Shaping an antibody against a phage head-to-tail stopper

Our target is the head-to-tail stopper of an unclassified Caudoviricetes phage: MSAREELAGIIGGKLIMRSSMTETADAILAAGYRKPRTITTAKELDALPDGSIVAGDWATYQLVFGSWVTLGGPGTVQPTLPATVLHEPEKRA

We start from this antibody Fv: VH: QVQLVQSGAEVKKPGSSVKVSCKTSGGLFENNAMNWVRQAPGQGPEWMGRVYLEDGDTNYAQKFQGRITITADKSTSTAYMELSSLTSEDTAIYYCAREDLLTGTKAFDYWGQGTLVTVSS VL: QSVLTQPPSASGTPGQRVTISCSGSSSNIGTYGVNWYQHLPGTAPKLLMSSNTIRASGVPARFSGSKSGTSASLAISGLRSEDEADYYCASRDSDTGAWVFGGGTKLTVL

Co-folded model of the target and the binder:
Amino acid sequence: MSAREELAGIIGGKLIMRSSMTETADAILAAGYRKPRTITTAKELDALPDGSIVAGDWATYQLVFGSWVTLGGPGTVQPTLPATVLHEPEKRA
Amino acid sequence: QVQLVQSGAEVKKPGSSVKVSCKTSGGLFENNAMNWVRQAPGQGPEWMGRVYLEDGDTNYAQKFQGRITITADKSTSTAYMELSSLTSEDTAIYYCAREDLLTGTKAFDYWGQGTLVTVSS
Amino acid sequence: QSVLTQPPSASGTPGQRVTISCSGSSSNIGTYGVNWYQHLPGTAPKLLMSSNTIRASGVPARFSGSKSGTSASLAISGLRSEDEADYYCASRDSDTGAWVFGGGTKLTVL
């Protein structure tokens, strides 16, 4: 299922239920859709939840049980900064 | 090869401050974070805060916010932890602990030998 | 009153396998996994394991780690007298960003 199809499903479902605009935005955010943001410090990287995906200068990285791994490469490596957040798992409410 | 050497034991009076140093030898300084962990008698270890050695950014545990300051001096490869308004409950062994930020693994790979701080009147 | 729960003591005889447990929650071990540290009295603490199963450089293969849900375990096979030490588990808390520790397990080699 594409992101477009998933978003359309979320929006459509909330419209059918007569949800508020805020409730619809919360559902989109809960599904992981985010405005891209740039991380510039090691402190900002440390604040990301496990499962986060970031893009650095030469690679894409995922945080897996406290270790950054390159997607498609061996071993663990700290993401290069600045990095773009591609995915940030939502914290349980 | 990498070694963290801390300043010596201190005896302090209630209400005063203590500043513990942690000098790094062997290996790079700036590509790390320096953490401070203490252990009081009969207690488990307690994380106090960290400094990111490249930019001087810090995080402090909420319990110590307002009375802890963690700093670093790149020219001497030394990190410092200062704790103010001491009480007898601050009597503990204080450790510095290094996080190597180049590996991408969040762990304390080297620790200092510990500094005993005793707070008594 | 440590955030992570460890048994206060463990024991074994040389050559045996011993395990040390560590219990946490979804906000710490469940999210970030666990690290293990060895502390021999009078020396600096030493990293044994990170991210549940990754042995630190120079740590013998007889040390191993595992995680199931919000609980973790350190196993020491082929127990030796030099393994007598305090063992601490540690993790990060996803709510606060702080490191959290177990109370430690004193391992005695009989």
């Amino acid at each position: 299922m594409s992101a477009r199809e998933e978003l359309a499903g979320i929006i459509g479902g909330k419209l059918i239920m007569r949800s508020s605009m805020t409730e619809t935005a919360d559902a989109i955010l809960a599904a992981g859709y985010r405005k891209p943001r740039t991380i510039t410090t090691a402190k900002e990287l440390d604040a990301l939840p496990d499962g986060s995906i970031v893009a650095g200068d030469w690679a894409t990285y995922q945080l897996v049980f406290g270790s950054w791994v390159t997607l498609g490469g061996p071993g663990t490596v700290q993401p290069t900064l600045p990095a773009t957040v591609l995915h940030e798992p939502e914290k349980r409410a | 090869q990498v070694q963290l050497v801390q300043s010596g034991a201190e005896v302090k009076k209630p209400g005063s401050s203590v500043k513990v140093s942690c000098k790094t030898s062997g290996g790079l300084f700036e590509n790390n974070a320096m953490n401070w962990v203490r252990q009081a008698p009969g207690q488990g270890p307690e994380w106090m805060g960290r400094v990111y050695l490249e930019d001087g950014d810090t995080n402090y545990a909420q319990k110590f916010q307002g009375r802890i300051t963690i700093t670093a001096d790149k020219s001497t490869s030394t990190a410092y932890m200062e704790l103010s308004s001491l009480t007898s409950e601050d009597t503990a062994i204080y450790y510095c602990a290094r996080e190597d930020l180049l590996t991408g693994t969040k762990a304390f790979d080297y620790w200092g030998q510990g500094t005993l701080v005793t707070v008594s009147s | 009153q440590s955030v992570l729960t460890q048994p206060p003591s463990a024991s074994g005889t040389p050559g045996q396998r011993v395990t040390i447990s560590c219990s946490g929650s979804s906000s710490n071990i469940g999210t970030y996994g666990v690290n293990w540290y060895q502390h021999l009295p009078g020396t600096a603490p030493k990293l044994l394991m990170s991210s549940n199963t990754i042995r630190a450089s120079g740590v013998p293969a007889r040390f191993s780690g595992s995680k199931s849900g919000t609980s973790a375990s350190l196993a020491i096979s082929g127990l030796r007298s030099e393994d007598e030490a305090d063992y601490y588990c540690a993790s990060r808390d996803s709510d606060t960003g702080a490191w959290v520790f177990g109370g430690g397990t004193k391992l005695t080699v009989l």

The site spans helical A42, K43 and D46 of the target, strand residues S67 and W68, and loops carrying D50, F65, T76 to Q78, R92 and A93. Numbering runs sequentially along each chain. None of these antibodies has been made or assayed; structures and outcomes alike are computed. Each variant is compared with the parent, our best design so far.

We begin with heavy L to I at position 101 and T to A at 105, plus light Y to E at 32 and S to Y at 94. The set is predicted to reduce affinity. Neither parent nor variant docks reliably, so contacts cannot tell us why.

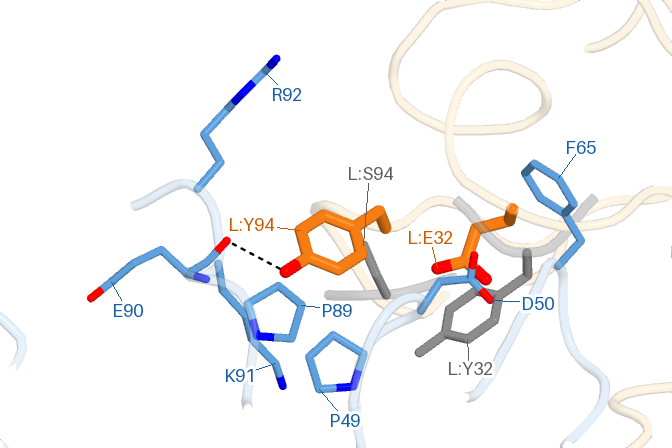
Light Y to E at 32 and S to Y at 94 near target D50, F65 and R92, with old side chains gray, new ones orange and target residues blue. The close-ups each come from a single predicted structure, whose polar contacts are dashed; the text follows the consensus of the predictions, so the two can differ.

Heavy Y to W at position 52 leaves predicted binding about unchanged. The larger ring, in CDR-H2, rests against target A42, K43 and D46, but without a clear gain, the tyrosine stays.

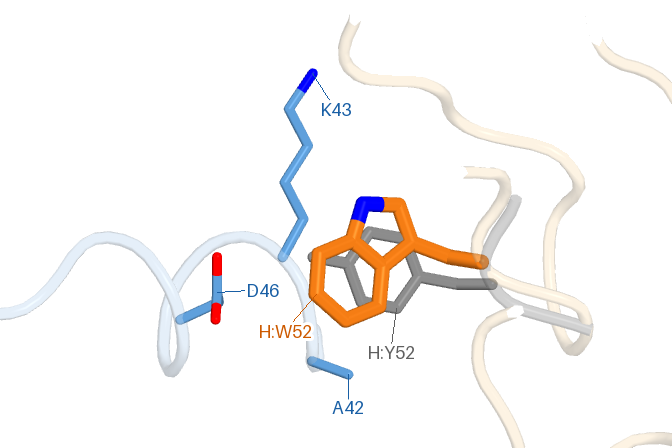
Heavy Y to W at 52 beside target A42, K43 and D46.

Next come heavy D to R at position 55, T to A at 58 and N to S at 59, with light G to M at 33. This variant is expected to associate less readily than the parent. Its placement is too uncertain to interpret.

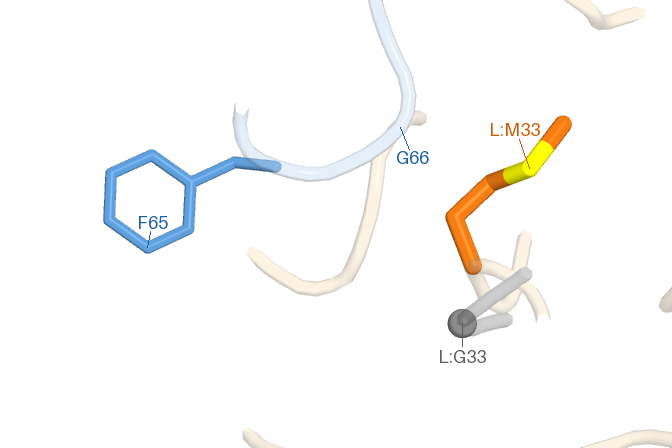
Light G to M at 33 near target F65 and G66, with the parent overlaid on the new pose.

With light S to K at position 51, we get a weaker predicted binder. CDR-L2 gains a long, positive side chain, but no dependable pose shows what it meets.

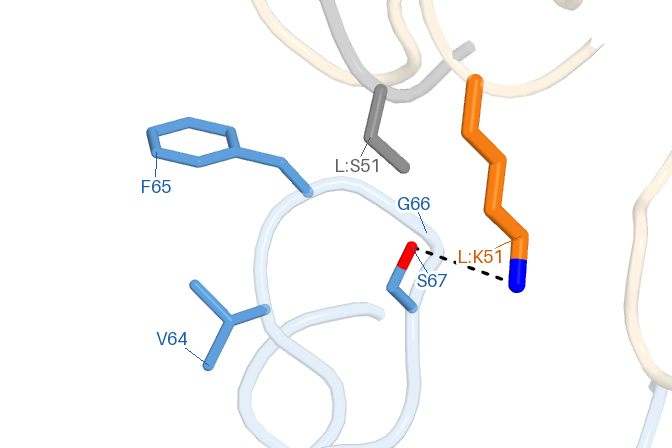
Light S to K at 51 near target V64 through S67.

Heavy T to W at position 58 and K to N at 106 are together computed to lower affinity. They add bulk to CDR-H2 and remove a charge from CDR-H3, and docking remains unresolved.

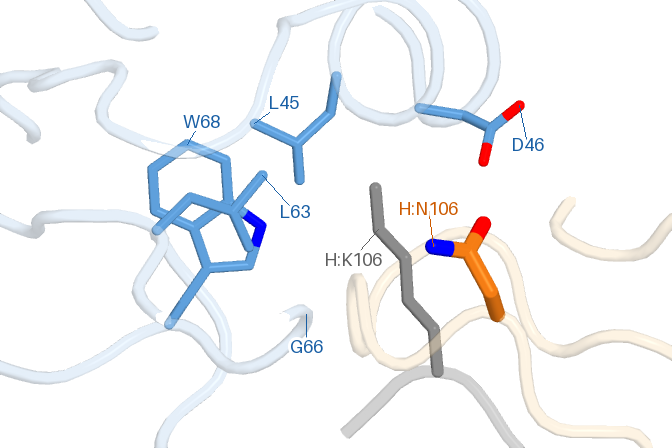
Heavy K to N at 106 near target D46, L63 and W68.

Now take heavy L to I at position 102, G to M at 104 and K to R at 106, with light T to S at 31. They weaken predicted binding, again without trustworthy contacts to explain it.

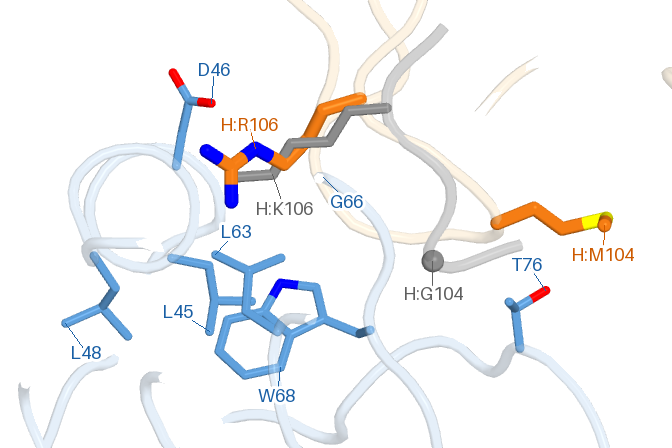
Heavy K to R at 106 and G to M at 104 near target D46, W68 and T76.

With light G to E at position 33, the antibody is modelled to associate less readily. This CDR-L1 position may prefer a small residue, though we have no settled pose to check.

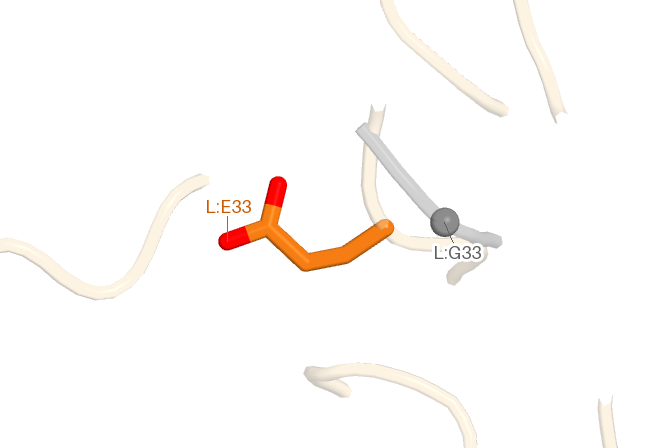
Light G to E at 33, with the parent overlaid on the new pose and no target residue close enough to draw.

Heavy L to V at position 101 with light S to F at 26 makes a weaker predicted binder. The interface is still undefined, and the starting antibody remains our parent.

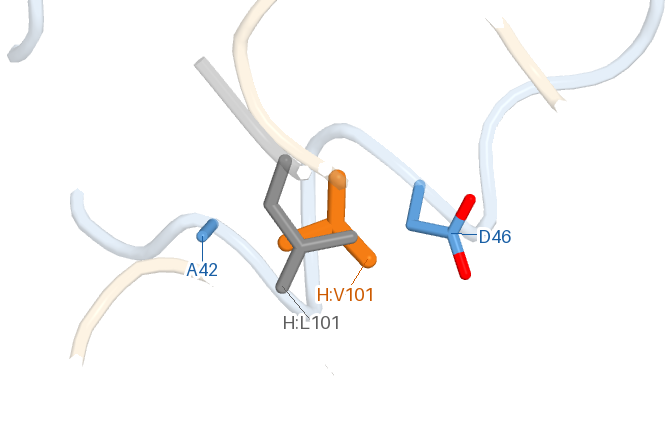
Heavy L to V at 101 near target A42 and D46, with the parent overlaid on the new pose.

Consider heavy E to R at position 99 and G to N at 104, both in CDR-H3. The pair is predicted to enhance affinity, and an uncertain pose becomes a defined one. Heavy R99 forms a salt bridge with target D46, which glutamate would plausibly repel. Heavy N104 nestles against target S67, W68, V77 and Q78, hydrogen bonding to the W68 backbone. We cannot divide the credit, and both mutations go forward.

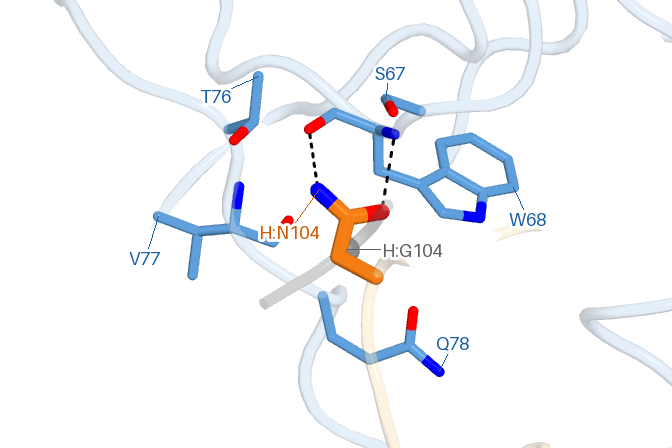
Heavy G to N at 104 among target S67, W68 and T76 through Q78.

Heavy A to V at position 33 strengthens predicted binding. This CDR-H1 alanine has no lasting target contact, and valine only grazes target D46, so contacts explain little. Perhaps the extra bulk steadies neighbouring loops. We keep it.

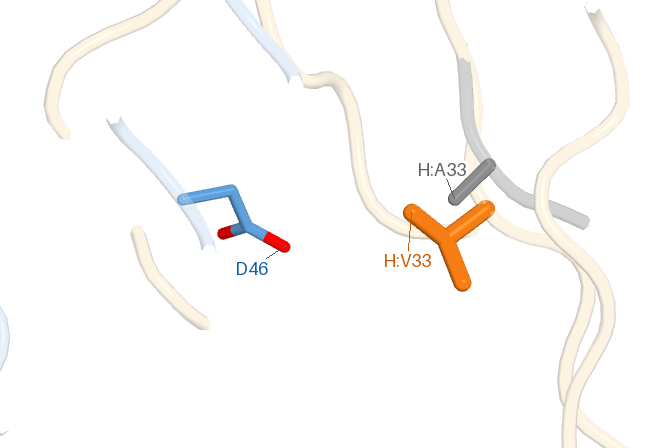
Heavy A to V at 33 beside target D46.

The next variant combines heavy T to P at position 105 and A to P at 107 with light T to S at 31 and V to A at 34. It is expected to associate more readily and becomes the parent. Heavy P105 meets target S67, where threonine had no steady contact. Light 31 still brushes target D50 and F65, while heavy 107 and light 34 stay out of regular contact.

Elsewhere, heavy L101 gains packing against target K43, and hydrogen bonds appear from heavy K106 to target Q78 and from light R92 to the target's D46 backbone. Heavy Y52 lets go of target D46, and heavy D55 loses its packing against target K43. The prolines may stiffen CDR-H3 in a useful shape, but no mutation is isolated here.

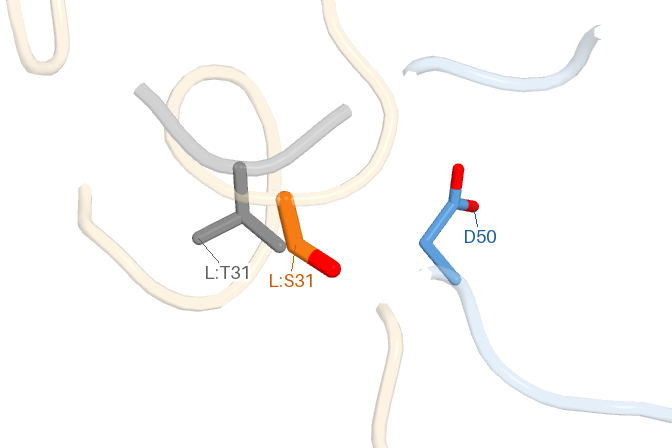
Light T to S at 31 beside target D50.

Heavy L to I at position 102 with light G to A at 33 gives a far weaker predicted binder. Heavy 102 skims target A42 and Q78 either way, while light A33 presses on target F65, which glycine hardly reached. Packing is lost between heavy D57 and target K43, and between light Y32 and target G66. These modest shifts do not readily explain so large a drop; the loops may tolerate the new shapes poorly.

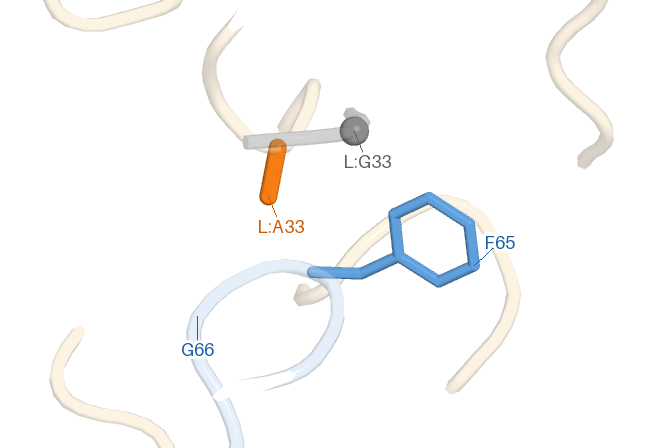
Light G to A at 33 beside target F65 and G66.

Now we have heavy E to K at position 30, with light Y to L at 32, D to R at 95 and G to N at 97. The computed effect is higher affinity, and all four are kept. Light 32 moves from target G66 to D50. Light 95 gives up a hydrogen bond to the target's R92 backbone but now lies against A93 as well as R92. Heavy 30 and light 97 make no stable contact before or after.

Light S26 and S27 also engage target A93, and the light G30 backbone bonds to target R92, although heavy D57 loses its packing against target K43. A broader hold on the target's tail may account for the gain.

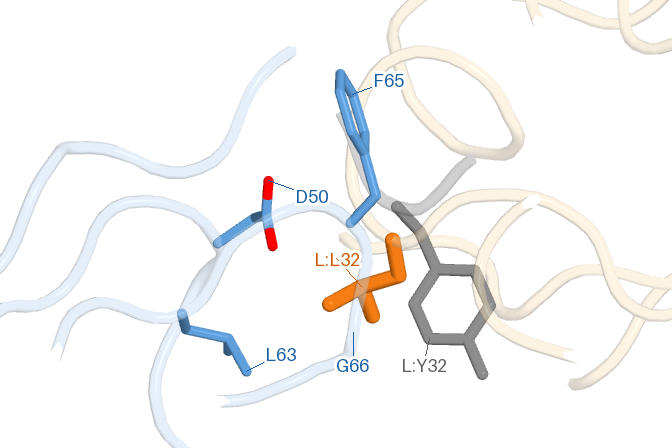
Light Y to L at 32 among target D50, L63, F65 and G66.

Heavy T to S at position 103, N to Y at 104 and P to G at 105, with light A back to V at 34, greatly weaken predicted binding. Heavy Y104 holds target T76 but loses asparagine's contacts with S67, W68, V77 and Q78, suggesting that the ring fits poorly. Heavy G105 trades packing for a backbone hydrogen bond to target S67, and heavy 103 and K106 both lose target Q78. Light 34 remains out of contact, and a new bond from light S51 to target S67 apparently cannot compensate.

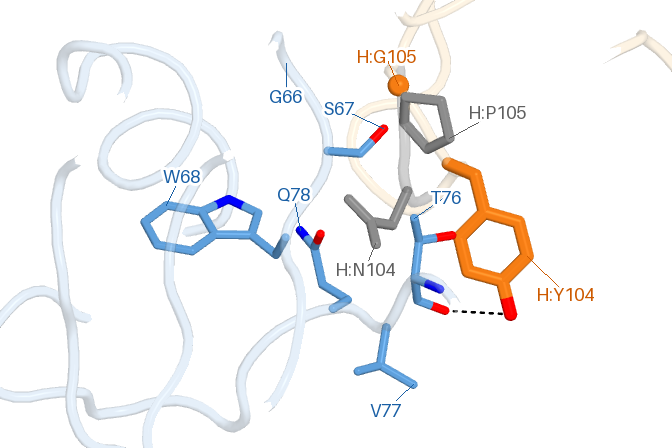
Heavy N to Y at 104 and P to G at 105 near target S67, W68 and T76 through Q78.

Take heavy N to L at position 31 and L to I at 101, with light S to D at 26 and R to W at 92. This variant is predicted to associate far less readily, and it no longer docks convincingly. In the parent, heavy N31 grazes target A42, heavy L101 lies along the target helix, light S26 bonds to the target's A93 backbone, and light R92 pairs with target D46. Losing that salt bridge is a plausible cause, though any of the four could contribute.

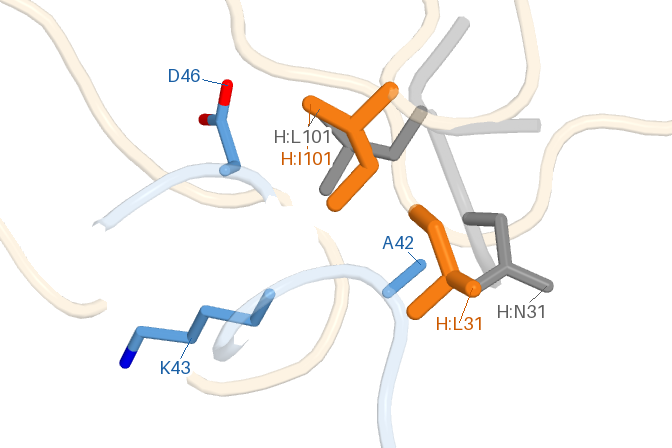
Heavy L to I at 101 and N to L at 31 near target A42, K43 and D46.

The best design is therefore the thirteenth variant, predicted to bind far better than the start, with a confidently modelled interface: VH: QVQLVQSGAEVKKPGSSVKVSCKTSGGLFKNNVMNWVRQAPGQGPEWMGRVYLEDGDTNYAQKFQGRITITADKSTSTAYMELSSLTSEDTAIYYCARRDLLTNPKPFDYWGQGTLVTVSS VL: QSVLTQPPSASGTPGQRVTISCSGSSSNIGSLGANWYQHLPGTAPKLLMSSNTIRASGVPARFSGSKSGTSASLAISGLRSEDEADYYCASRDSRTNAWVFGGGTKLTVL

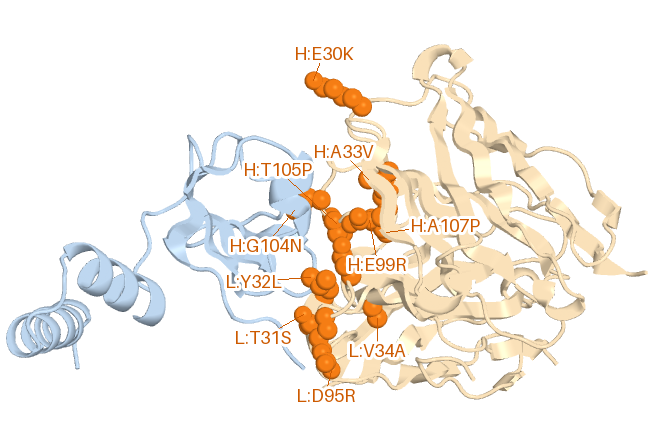
The final complex, with the target pale blue, the antibody pale orange and side chains that differ from the start as orange spheres.

So what does this target want? At its helix, the predictions favor complementary charge: arginines at heavy 99 and light 92 for target D46, and aspartates at heavy 55 and 57 for target K43. Heavy Y52 and L101 supply packing there, and valine is preferred to alanine at heavy 33. Around target S67, W68 and Q78, they favor a compact amide at heavy 104 that can bond to backbone, followed by proline and lysine. On the light chain, the favored design sets L32 against target D50 and holds target R92 and A93 with S26, S27, G30, S94 and R95.

The predictions argue against glutamate at light 33 and lysine at light 51, each unfavorable alone in the starting antibody. More tentatively, since these mutations come in groups, they discourage any other enlargement of light G33, beta-branched residues at heavy 101 or 102, and bulky aromatics at heavy 104 or light 92.